Engineer: The binder covers a surface of helices and loops on an Lrp family DNA-binding transcriptional regulator.

The target is: MDAKRELVDLLLEDAREDTETMARQLGRSQDEVEEMLDELESNGSIAGYQAVVDWSKVDEDHVTAEVELNLELDRDTTYAQVAQRIAKFDEVTALHLVSGDYDFDVTVEAESMRAVSMFVSEQIAPIPEVTQTVTHFVMKTYKNRGIEFTERDDDDRLSVSP

The starting nanobody, numbered sequentially rather than by an antibody scheme, is: QVQLQESGGGLVQAGGSLRLSCTYSGQEVRNGDLGWFRQAPGKERETVATINFLFGSTQYADAVKGRFTISRDNAKDTVYLEMNSLKPEDTAVYYCASIRYSMFGPSKVNWGQGTQVTVSS

Computed backbone of the complex, before any changes:
Amino acid sequence: MDAKRELVDLLLEDAREDTETMARQLGRSQDEVEEMLDELESNGSIAGYQAVVDWSKVDEDHVTAEVELNLELDRDTTYAQVAQRIAKFDEVTALHLVSGDYDFDVTVEAESMRAVSMFVSEQIAPIPEVTQTVTHFVMKTYKNRGIEFTERDDDDRLSVSP
Amino acid sequence: QVQLQESGGGLVQAGGSLRLSCTYSGQEVRNGDLGWFRQAPGKERETVATINFLFGSTQYADAVKGRFTISRDNAKDTVYLEMNSLKPEDTAVYYCASIRYSMFGPSKVNWGQGTQVTVSS
């Protein structure tokens, strides 16, 4: 078992775990874990860390949309070149080349449905290679990145004492 | 938190060459462009060159095309500006920057402290 892979698996469970605890779980010294972590971060194997946010509890105006794109490439344009043009925007939080009936799966996040619609119509749809867009607004998120979202405080049937 | 640290500035004769370096850190750097900007006394800060972190595409101001080259060393977390055929009008404080974009243009710019480049005739 590759020790770096085991470290990645631990971080996928809890990225805020300290290196001393992870070292114990891996049967390694803390210095070894810190070196492995530094290497994974510096070579881009770990591309970053982010919170998994339940926006319904933080900012109800926040909107997520999944946008399907169909492309027609000319002889001078690649999927990667189109992806570069789309991935540059902060509103794009995920971008994938996918198999099946369309080419790109784009996750767009903004402060309103209008802002999402403006982004798609003004920045995505005008791209010459883009032949079709289909926008699916996310109505509710139940799970994201392996984290289940709960409706804890509004369910009185399971009352607990303090 | 983005951190940017420039080095390599100095005094150089016209026609000479100089290489600026900028070490960067912070997760946000990966989500946009890195770039070099410059500000001469009494003038506004202007773009010199940018490189997209993910795709490596570059853009240059007209005044420096063919003379300056921006590059990035992924292993060293460093972006460079190779400056050749320097002219007195290139004299400025050069700033390294990390730039993120929204549909309305740059949404966040993180600046380094700057390094002085002086080109004498």

Analyst: None of these binders has been made or tested, so every structure and outcome is a prediction.

Engineer: What happens to affinity with F55M in the binder's CDR2?

Analyst: Predicted affinity falls. F55 rests against the target's A83, Q84 and A87, while the methionine candidate finds no reliable placement. A flexible chain may cover this helical patch less well than a ring.

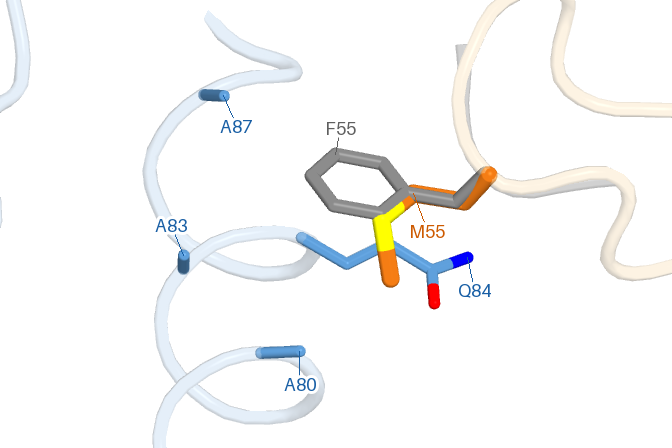
F55M overlaid on the earlier pose near target A83, Q84 and A87, with the old side chain gray, the new orange and the target blue. Dashes in these pictures mark polar contacts in a single prediction; only those that persist from model to model count as bonds in the text.

Engineer: Does F55L weaken the hold?

Analyst: Yes, the predicted hold is reduced. The pose is again uncertain, so hydrophobicity alone does not seem to replace the ring's packing.

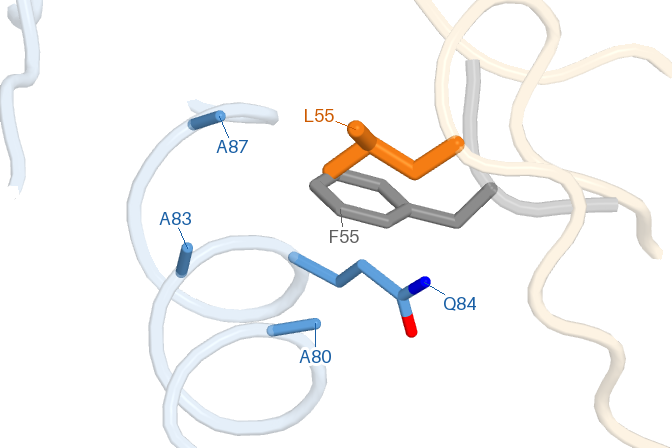
F55L beside target A83, Q84 and A87.

Engineer: Is M103L, in CDR3, better than the working design?

Analyst: No, it is predicted to bind far more poorly. M103 nestles against target E91, M118, F119 and Q123, and its backbone hydrogen-bonds to E91. Leucine yields no dependable pose, perhaps because its branched shape fits badly.

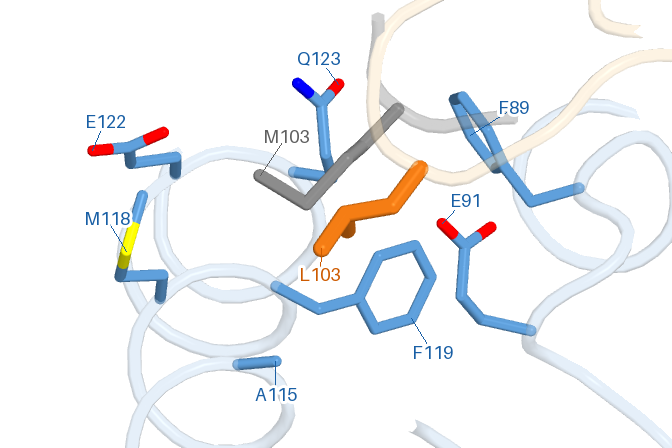
M103L overlaid on the earlier pose near target E91, M118 and F119.

Engineer: Would F104Y leave binding unaffected?

Analyst: No, predicted binding rises. F104 has no lasting contact, whereas tyrosine hydrogen-bonds to target E111, presumably through its added hydroxyl. That seems to outweigh M103 losing its packing against Q123. This becomes the working design.

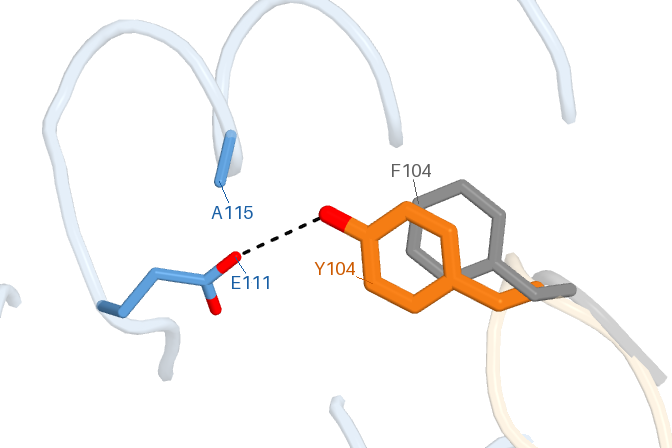
F104Y beside target E111 and A115.

Engineer: What does S102T do to affinity?

Analyst: Computed affinity falls sharply. S102 only grazes target F89, D90 and E91, yet threonine leaves the placement unresolved. Those light contacts hardly explain it, though the extra methyl could disturb CDR3's shape.

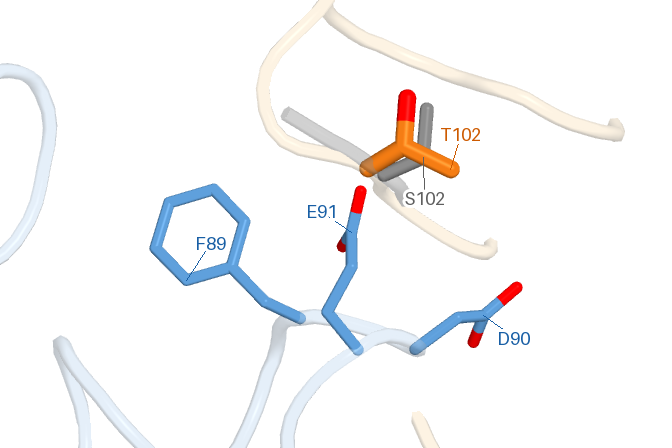
S102T beside target F89, D90 and E91.

Engineer: Does Y101E loosen the grip?

Analyst: Yes, the modelled grip is much weaker. Y101 lies against target K88 and forms a backbone-to-backbone hydrogen bond with D90. Glutamate gives no convincing pose. It could in principle pair with lysine, but it removes the ring and brings negative charge near D90.

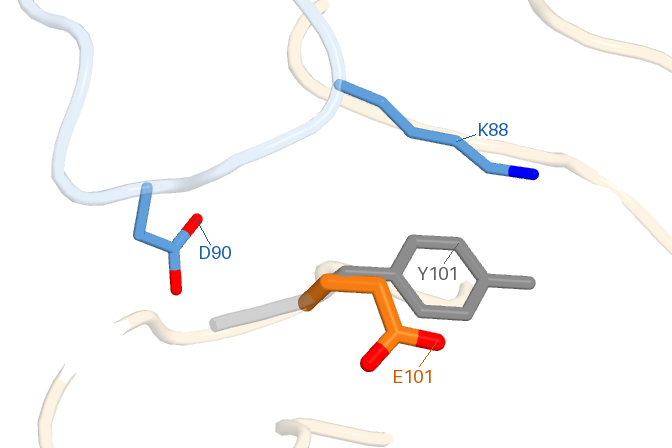
Y101E overlaid on the earlier pose near target K88 and D90.

Engineer: Does E28N/M103L/Y104F/V109Y beat the working design?

Analyst: No, expected binding is far poorer, and the pose is unclear. Binder E28 and V109 have no stable contacts to lose, but Y104F removes the group that bonds to target E111, and M103L is already costly alone. Their shares cannot be separated.

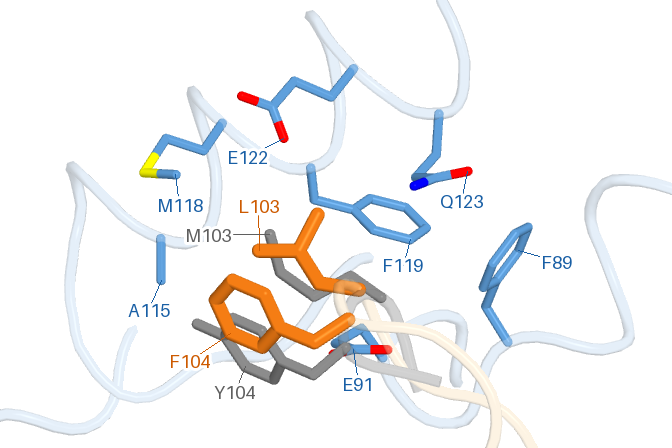
M103L and Y104F near target E91, M118 and F119.

Engineer: Is binding indifferent to F55Q/R100D/S102G/S107A?

Analyst: No, predicted binding drops steeply, with no trustworthy pose. In the working design, R100 forms a salt bridge with target D90, and S107 hydrogen-bonds to it. This candidate reverses that charge, removes that hydroxyl, and also alters F55 and S102, so no single mutation takes the blame.

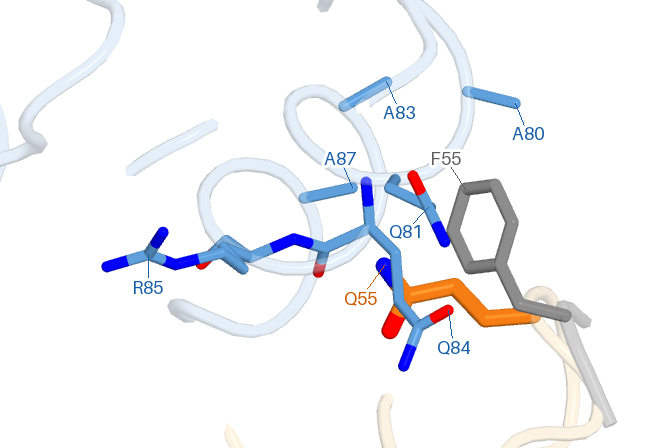
F55Q overlaid on the earlier pose near target A83, Q84 and A87.

Engineer: How does affinity respond to S57Q in CDR2?

Analyst: Predicted affinity falls. Serine hydrogen-bonds to target Q84, while glutamine merely leans on it. The longer chain probably cannot position its polar end as well.

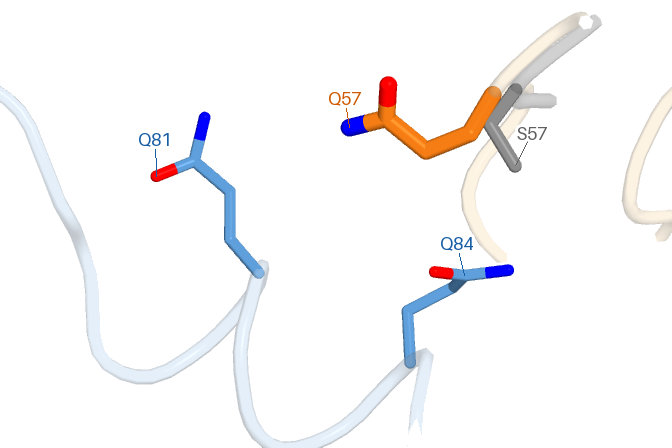
S57Q beside target Q81 and Q84.

Engineer: Does D33W, in CDR1, reduce the hold?

Analyst: Yes, the computed hold is greatly reduced, and the binder has no settled position. D33 forms a salt bridge with target K88 in the starting design, though it has no consistent contact in the working one. Tryptophan's bulk or the lost charge could be responsible.

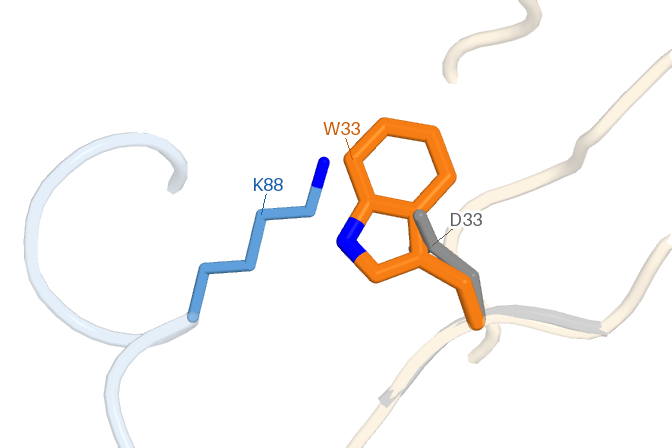
D33W overlaid on the earlier pose near target K88.

Engineer: Is N52D/F55Y/M103L/V109I an improvement?

Analyst: No, it is predicted to be a far poorer binder, with uncertain placement. N52 and V109 have no regular target contact, while F55 and M103 both provide packing. M103L might suffice to explain the drop, so we learn little about the others.

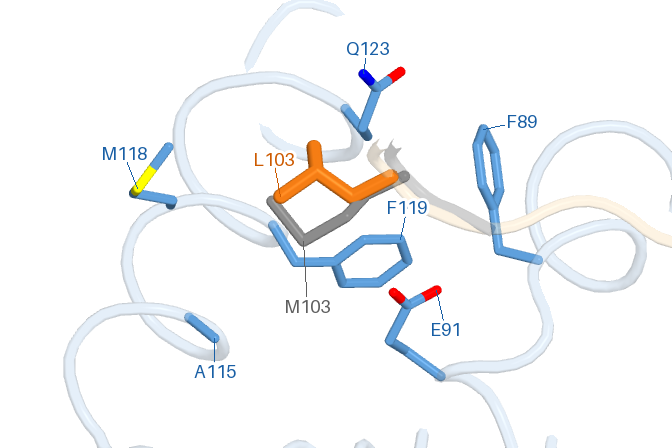
M103L beside target E91, M118 and F119.

Engineer: Would E28R/N52D/F55A/Y101F leave binding unchanged?

Analyst: No, predicted binding rises greatly, and this becomes the working design. Binder positions 28 and 52 previously lack firm contacts. Now R28 brushes target Q50, and D52 forms a salt bridge with K88. F101 keeps tyrosine's packing on K88 and backbone bond to D90. A55 only skims Q84, but the binder's L54 now packs there.

The S57 bond to Q84 and R100's packing and salt bridge with D90 are lost. The new charge pair is a plausible contributor to the gain, but none of these mutations is isolated.

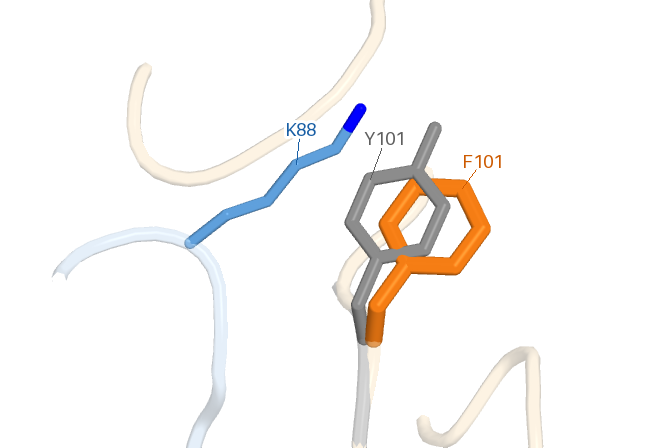
Y101F beside target K88.

Engineer: What happens to affinity with S102G?

Analyst: Modelled affinity falls a long way. Glycine grazes target F89, D90 and E91 just as serine does, but its neighbors' contacts change. R100 regains its packing and salt bridge with D90, and M103's backbone bonds to Q123. Meanwhile M103 stops packing against E91, and Y104 loses its bond to E111. Taken with S102T, this suggests serine helps shape the loop.

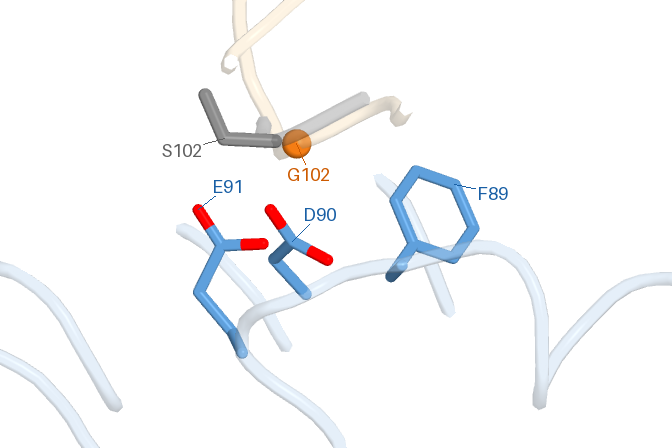
S102G beside target F89, D90 and E91.

Engineer: Does F53W/R100Y/F101T/Y104W weaken the hold?

Analyst: Yes, the expected hold is much weaker, and no clear pose emerges. F53 and R100 make little contact beforehand, but the candidate also gives up the ring against target K88 and the tyrosine that bonds to E111. Either loss, or the added bulk, could matter.

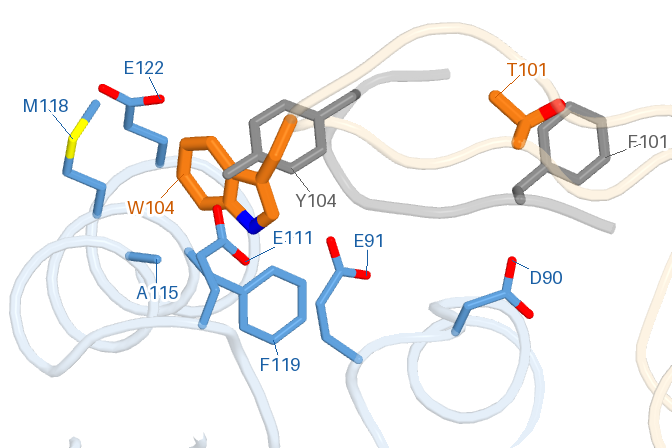
Y104W and F101T near target D90, E91 and E111.

Engineer: Is G32Y/L54T/S102Y/M103V the better binder?

Analyst: No, it is predicted to be far poorer, without a credible pose. Large rings replace G32, which brushes target K88, and S102. Shorter side chains replace L54 against Q84 and M103 against M118 and F119. Crowding and lost packing are both possible.

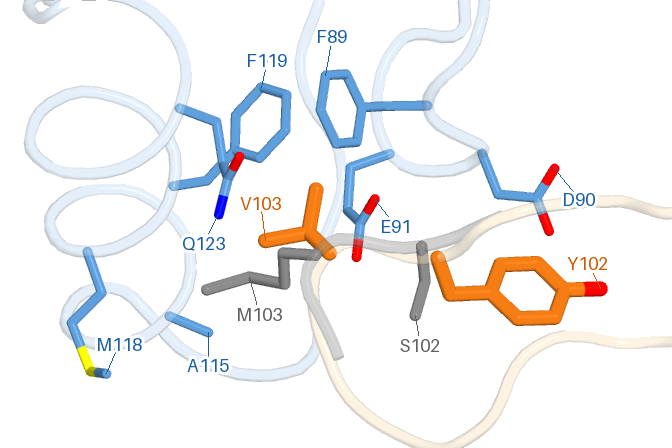
M103V and S102Y overlaid on the earlier pose near target E91, M118 and F119.

Engineer: Which design comes out best overall?

Analyst: The one carrying E28R/N52D/F55A/Y101F/F104Y. It is predicted to bind far better than the start, with moderate confidence in its interface.

Its sequence is: QVQLQESGGGLVQAGGSLRLSCTYSGQRVRNGDLGWFRQAPGKERETVATIDFLAGSTQYADAVKGRFTISRDNAKDTVYLEMNSLKPEDTAVYYCASIRFSMYGPSKVNWGQGTQVTVSS

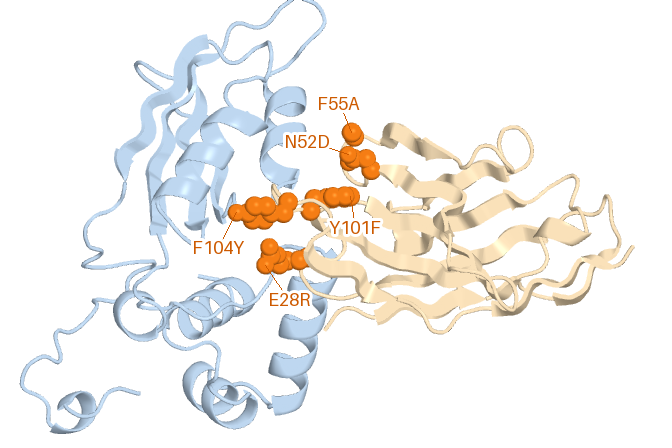
The final complex, with the target pale blue, the binder pale orange and the changed side chains as orange spheres.

Engineer: What does this target want from a binder?

Analyst: The predictions favor surrounding target K88 with acidic side chains at binder positions 33 and 52 and an aromatic ring at 101. CDR3 follows the target's D90 and E91 loop through backbone bonds from 101 and 103, aided by S107. The favored arrangement has serine at 102, methionine at 103 against M118 and F119, and tyrosine at 104 reaching E111. Elsewhere, binder L54 packs against Q84, and Q27 rests on G48 and bonds to the backbone of Y49.

The predictions argue against leucine at 103, threonine or glycine at 102, glutamate at 101, tryptophan at 33 and glutamine at 57. Position 55 seems to depend on context: methionine and leucine fare worse than phenylalanine as single mutations, yet alanine is accommodated alongside other changes.